The target is a peptidase S24/S26A/S26B/S26C domain-containing protein from Lactobacillus sp. XA3.

Target sequence: MRKHAGDKEIIVTYINGESMNRIMPNHSLIAIKKCTSVKDLRDGDIVAFKDAEQMCVKEFFNDFQSRTFSFSPNSADKSLTPVIYRWEDTKNIKIIGKVVICVVNF

Starting minibinder: ELEKGPEGLYWVYVRDKDGRHAEYIAVFDDDALEAFEYAVEVALQIFPADVLIFEIAVDESERDAVEEFREYLREIEEETGREFRLHVEIQ

A model of the two together, with the target as the first chain:
Amino acid sequence: MRKHAGDKEIIVTYINGESMNRIMPNHSLIAIKKCTSVKDLRDGDIVAFKDAEQMCVKEFFNDFQSRTFSFSPNSADKSLTPVIYRWEDTKNIKIIGKVVICVVNF
Amino acid sequence: ELEKGPEGLYWVYVRDKDGRHAEYIAVFDDDALEAFEYAVEVALQIFPADVLIFEIAVDESERDAVEEFREYLREIEEETGREFRLHVEIQ
């Protein structure tokens, strides 16, 4: 079925933070496709979510060995660390959506 | 020269016809048509010009997706009153 432009829930905003600065510099314009379930995510998705009421953008991974979801930085700042949730704690993850676009100036 | 992106990434180059505003849009997606549609949605929000030029690079396996994208562009032209021009490079 063909998707119409008005059928997508897309949030356009600026990235605020250094957690993904190897891919998306701070203050880059990004577009987020809204979604609320970890079931919609795949390894490598760049995800916007709230952790302790702070909006974060990090890379999603599902670790079957440890049974965890991790939201990992991709940053030149080595002090930044993943946010990790056990599979059974998914209610604590407030997913905003997937980052689908970064506008790049060369 | 625009190159086809690696797996999971599509590049779309967008400019107005006067050349006053141009952007490279990186789309993180596994599906070419969906990626191009996202790029158009964002371009409509950030480009005010009546005429927009899109440039994409695809491989042979994506020819059908490009034809669907042309149909999508025509639909959006009718809905918005904008004019779109599409340049495609097969790689």

All structures and binding outcomes here are computed rather than measured.

## Design 1

Q: In binder strand 2, A26 forms a backbone hydrogen bond with target C102. What is the predicted binding outcome of A26W?

A: Essentially unchanged, so the starting design stays. W26 keeps the bond and packs against target C102, V104 and F106, while binder W11 loses target V104. The gain and loss may cancel.

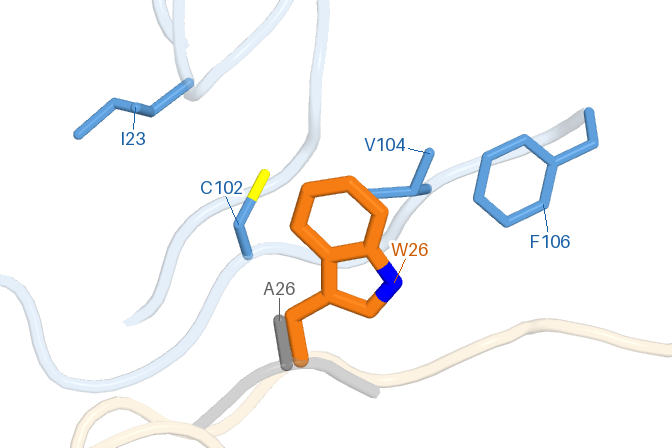
A26W beside target C102, V104 and F106, with the old side chain gray, the new one orange and target residues blue. These views use one predicted model apiece and draw its polar contacts as dashes; some don't hold up in repeat predictions, and the text doesn't count them.

## Design 2

Q: Binder loop residue D30 makes a salt bridge with target R42, while F69, E71 and E75 in binder helix 2 make no lasting target contact. D30E, F69Y, E71D and E75L: keep or toss?

A: Toss; predicted binding worsens. The binder cannot be placed reliably on the target, so contacts offer no explanation.

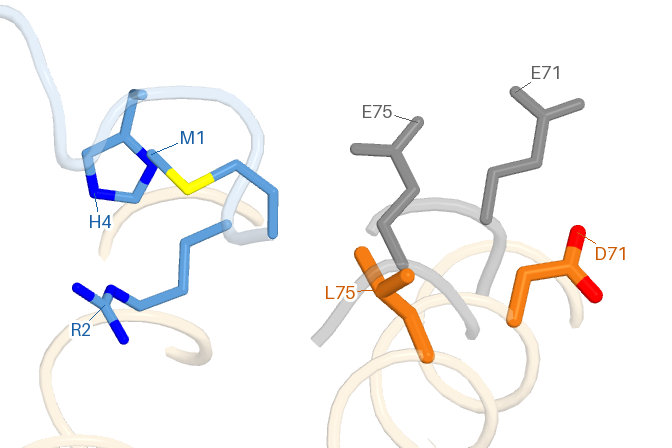
E75L and E71D with target M1, R2 and H4.

## Design 3

Q: E23 in binder strand 2 rests against target V103. Would E23L strengthen the binder's grip?

A: Yes, predicted binding strengthens, and E23L is carried forward. Leucine touches the same valine, and probably suits that nonpolar neighbour better than charged glutamate does.

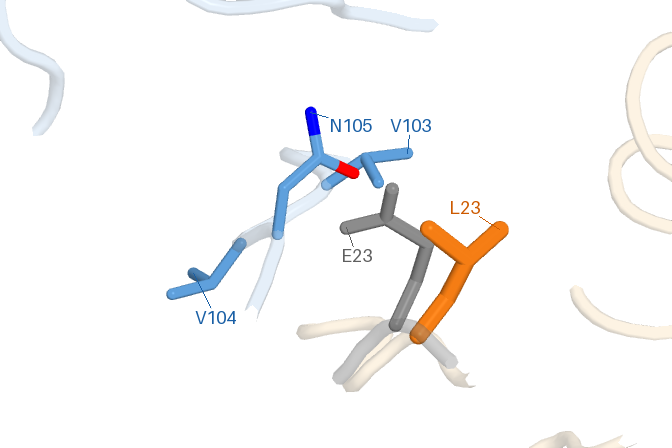
E23L with target V103, V104 and N105.

## Design 4

Q: I25 in binder strand 2 touches target I101. Does the I25L variant represent an improvement?

A: Yes, a large predicted improvement, making this the best design so far. L25 reaches both I101 and V103 of the target, suggesting that leucine's branching fits better here. In binder helix 1, E37 gains a salt bridge to target K3, E37 and E41 meet target K8, and Y38 loses its hydrogen bond to target K33.

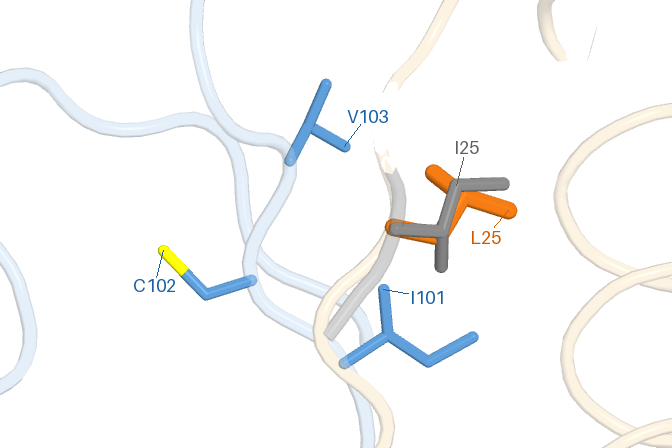
I25L with target I101, C102 and V103.

## Design 5

Q: Binder Y24 pairs with the backbone of target V104, and L25 touches target I101 and V103. Binder E41 contacts target G6, K8 and I10, and E79, in helix 2, meets target H4 and A5. Characterise the outcome of Y24K, L25I, E41L and E79K.

A: Greatly impaired binding is predicted. I25 loses target V103, L41 loses a hydrogen bond to target G6, and K79 has no steady partner. Undoing I25L probably contributes, though no substitution is isolated here.

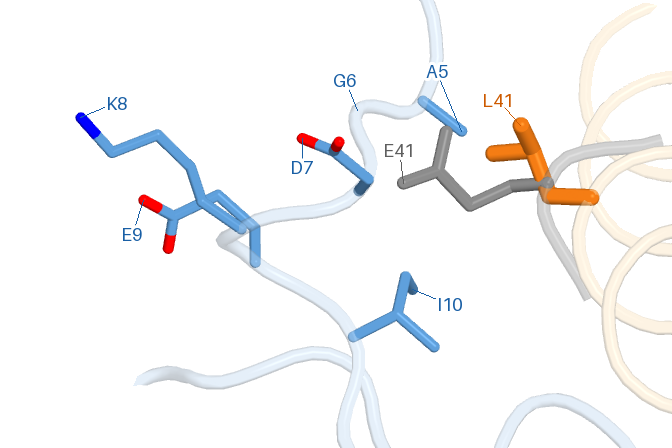
E41L with target A5, G6, K8 and I10.

## Design 6

Q: Q45 in binder helix 1 hydrogen-bonds to the backbone of target I10 and touches target V12. Q45F: keep or toss?

A: Toss; modelled binding worsens. F45 still touches V12, but its ring cannot supply the hydrogen bond, a likely cost. Binder E37 also loses target K3 and K8.

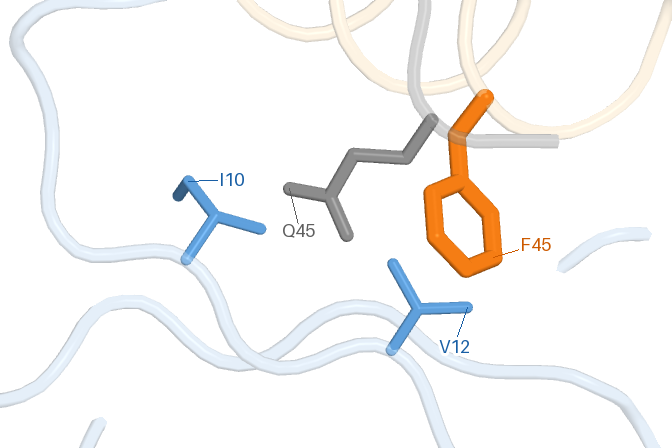
Q45F with target I10 and V12.

## Design 7

Q: Binder Y24 pairs with target V104, L25 and V27 touch target I101, and L25 also reaches target V103. Binder E75 now contacts target R2 and K3. Would Y24H, L25I, V27T and E75Q strengthen the grip?

A: No, the predicted grip weakens. Most of these contacts survive, but I25 again misses V103, and binder Q45 loses its hydrogen bond. The return to isoleucine is a plausible contributor.

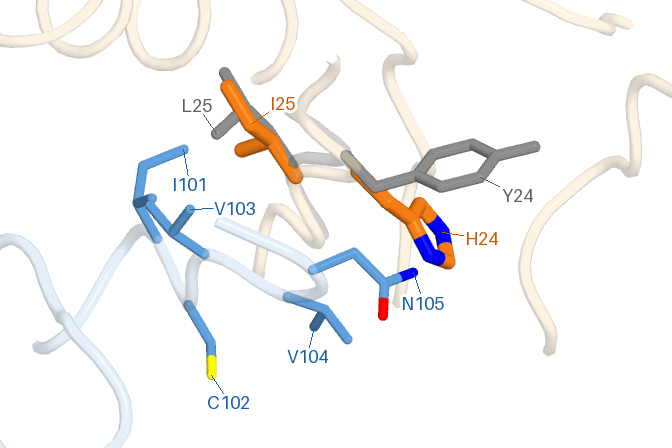
Y24H and L25I with target I101, V103 and V104.

## Design 8

Q: F28 in binder strand 2 nestles among target I23, I46, V100, I101 and C102. Binder A26 pairs with target C102, V42 in helix 1 touches target I101, and E79 meets target H4 and A5. Are A26Q, F28N, V42A and E79L an improvement?

A: No, a large predicted regression. N28 keeps only its backbone bond to target V100, A42 merely grazes the target, and L79 loses steady contact. Lost nonpolar packing probably matters, though the causes cannot be separated.

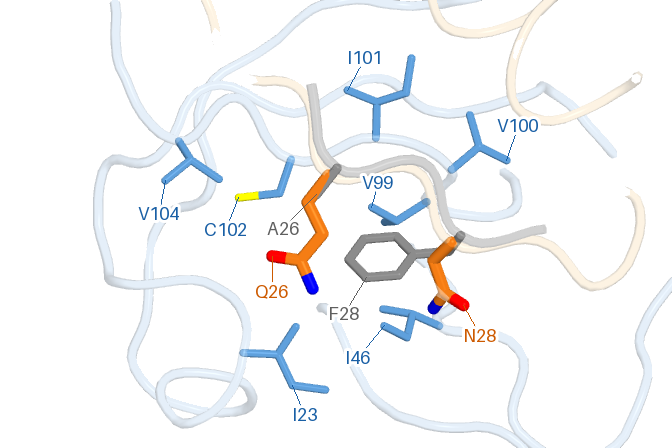
F28N and A26Q with target I23, I46, V100 and C102.

## Design 9

Q: In the binder's loops, G5 has no steady partner and A22 brushes target F106. Binder Y24 and A26 pair with the target backbone at V104 and C102. Characterise the outcome of G5A, A22P, Y24L and A26N.

A: Improved binding is predicted, and all four join E23L and I25L in the best design so far. P22 packs against target F106, L24 covers target V104 and F106, and both backbone pairings persist. Covering this nonpolar end of the target may explain the gain, but no single substitution can be credited.

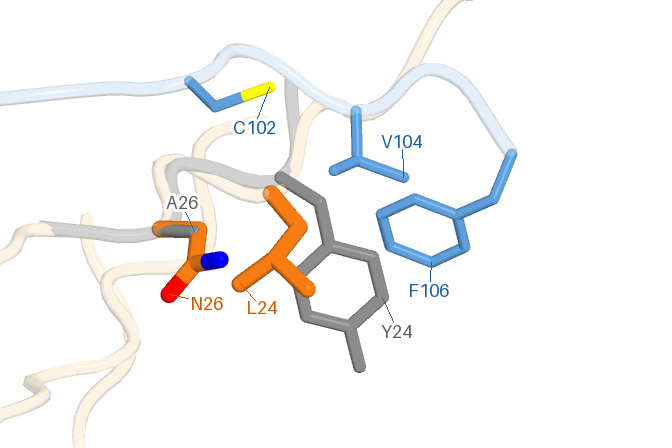
Y24L and A26N with target C102, V104 and F106.

## Design 10

Q: Binder L24 lies against target V104 and F106. L24M: keep or toss?

A: Either; predicted binding is about the same, and leucine stays. Methionine makes the same contacts, so the two similarly sized nonpolar side chains appear interchangeable here.

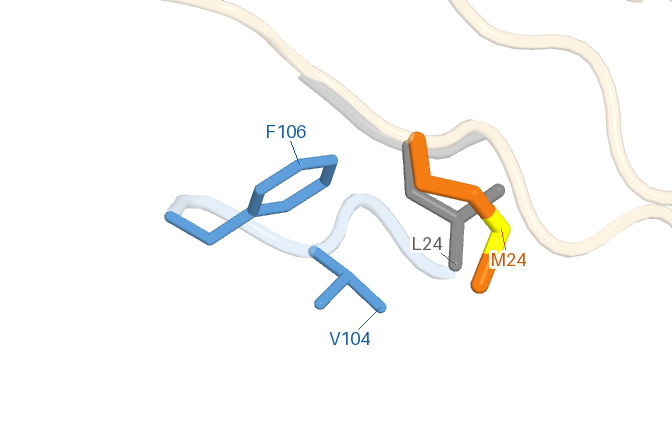
L24M with target V104 and F106.

## Design 11

Q: Binder L23 touches target V103 and N105, N26 pairs with target C102, V42 meets target I10 and I101, and E79 contacts target H4 and A5. Would L23I, N26I, V42F and E79L strengthen the grip?

A: No, the predicted grip is much weaker. No reliable bound arrangement emerges. Phenylalanine might crowd the space valine occupied, but there are no contacts to confirm this.

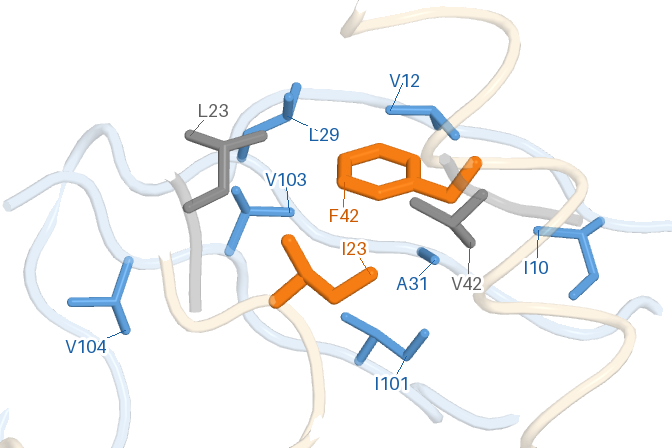
V42F and L23I laid onto the earlier design's pose, with target I10, I101 and V103.

## Design 12

Q: Binder P22 touches target F106, V27 touches target I101, and F28 fills the nonpolar patch around target I23 and I46. Binder E37 forms salt bridges with target K3 and K8. Do P22Q, V27L, F28I and E37Q improve binding?

A: No, computed binding falls sharply. The strand pairing slips by one residue: binder L27 replaces position 28 opposite target V100, and L23 replaces L24 opposite target V104. Neutral Q37 hydrogen-bonds to target K8 but cannot form salt bridges. Both the slip and the lost charge may contribute.

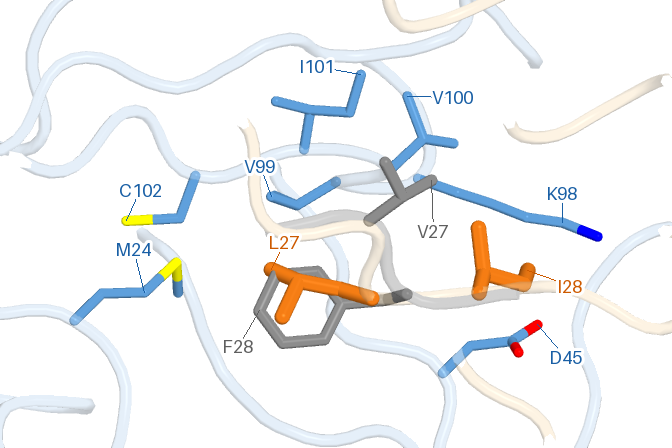
F28I and V27L with target M24, V100, I101 and C102.

## Design 13

Q: Y13 in binder strand 1 touches target F106, and binder F28 occupies its nonpolar patch. In binder helix 1, E41 meets target G6, K8 and I10, and I46 meets target V12, L29 and V103. Characterise the outcome of Y13W, F28I, E41Q and I46V.

A: Predicted binding is greatly impaired. W13 keeps target F106, but of their former target partners I28 retains only V100, Q41 only G6, and V46 only L29. This widespread thinning of contacts is the likely cause.

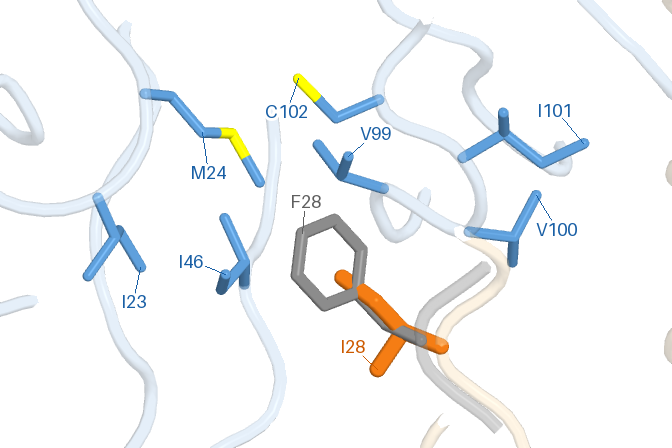
F28I with target I23, M24, I46 and V100.

## Design 14

Q: Binder L23 sits against target V103 and N105. L23I alone: keep or toss?

A: Either; modelled binding hardly moves, and leucine stays. Isoleucine keeps V103 and loses N105, suggesting that the valine is the more important partner. L23I alone is therefore unlikely to explain design 11.

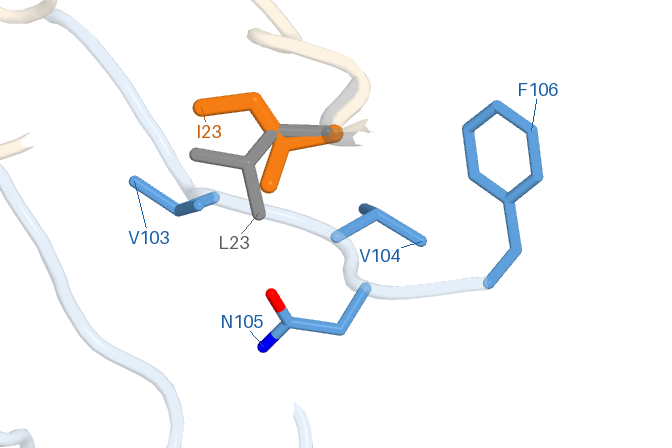
L23I with target V103 and N105.

## Design 15

Q: Binder L23 touches target V103 and N105, F28 fills its patch, and neighbouring D29 has no steady partner. Binder Y38 contacts target K8, I10, K33 and V100. Would L23E, F28M, D29T and Y38L strengthen the grip?

A: No, a far weaker grip is predicted. M28 reaches only target V100 and I101, L38 only target V100, and E23 only target V103, while T29 stays unengaged. Losing both aromatic rings and reversing E23L probably add up.

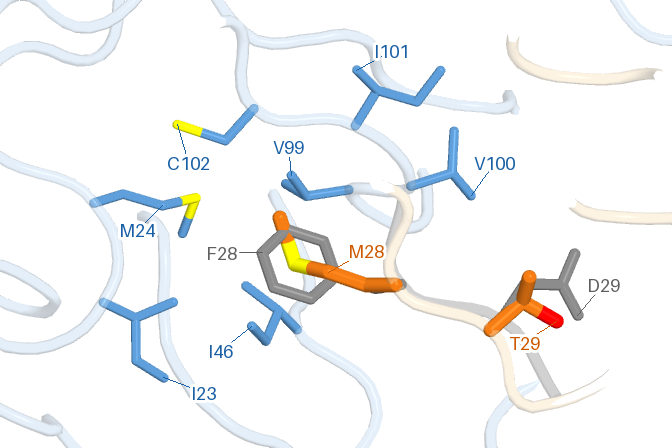
F28M and D29T with target I23, I46, V100 and I101.

## Design 16

Q: Binder P22 touches target F106, E37 pairs with the charges of target K3 and K8, E41 hydrogen-bonds to target G6, and V42 meets target I10 and I101. Are P22L, E37D, E41H and V42I an improvement?

A: No, a large predicted regression. L22 adds a backbone bond to target F106, and I42 trades target I10 for A31. However, the shorter D37 loses the salt bridges, and binder H41 and Q45 lack the earlier hydrogen bonds. Disruption of helix 1's polar contacts is a plausible reason.

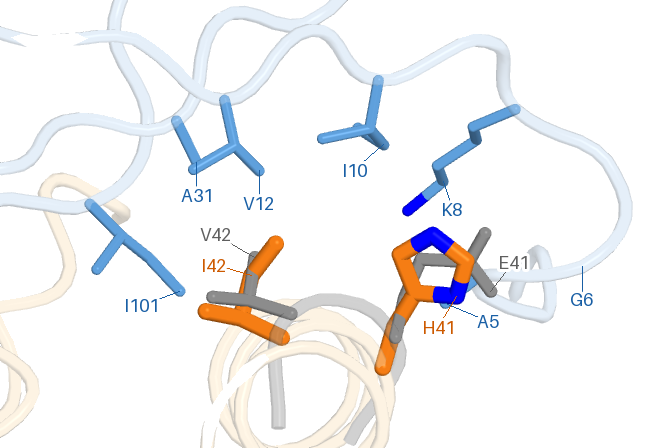
E41H and V42I with target A5, I10, A31 and I101.

## What the target wants

Design 9 is the overall best, with far better predicted binding than the start. It carries G5A, A22P, E23L, Y24L, I25L and A26N.

Final sequence: ELEKAPEGLYWVYVRDKDGRHPLLLNVFDDDALEAFEYAVEVALQIFPADVLIFEIAVDESERDAVEEFREYLREIEEETGREFRLHVEIQ

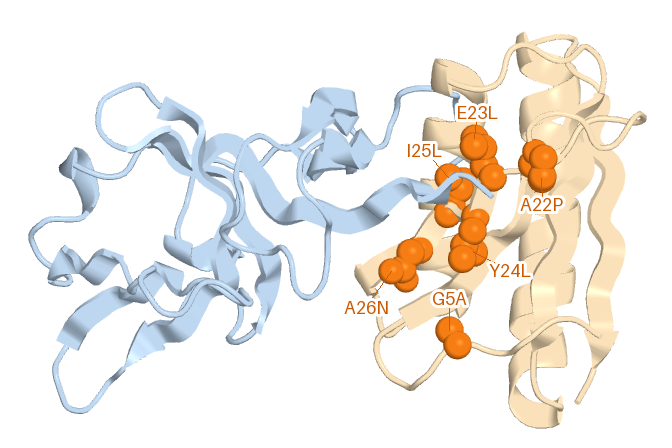
The final complex, with the target pale blue, the binder pale orange and side chains that differ from the start as orange spheres.

The predictions favor a binder strand whose positions 24, 26 and 28 pair with the backbone of target V104, C102 and V100. Along this binder strand, they favor leucine or isoleucine at 23, leucine or methionine at 24, and leucine over isoleucine at 25. Position 26 appears tolerant. Binder F28 reaches a broad nonpolar patch, and every design replacing it fares far worse, although each also carries other substitutions.

In binder helix 1, the favored design uses Y38, V42 and I46 for packing, E37 for salt bridges to target K3 and K8, and E41 and Q45 for hydrogen bonds to the target backbone. Binder E79 adds another such bond from helix 2.

The predictions argue against glutamate at binder position 23, isoleucine at 25 and phenylalanine at 45. Less directly, they warn against removing the ring at 28 or the helices' polar contacts. Added nonpolar surface seems most useful where it faces nonpolar target residues and sacrifices no existing contact.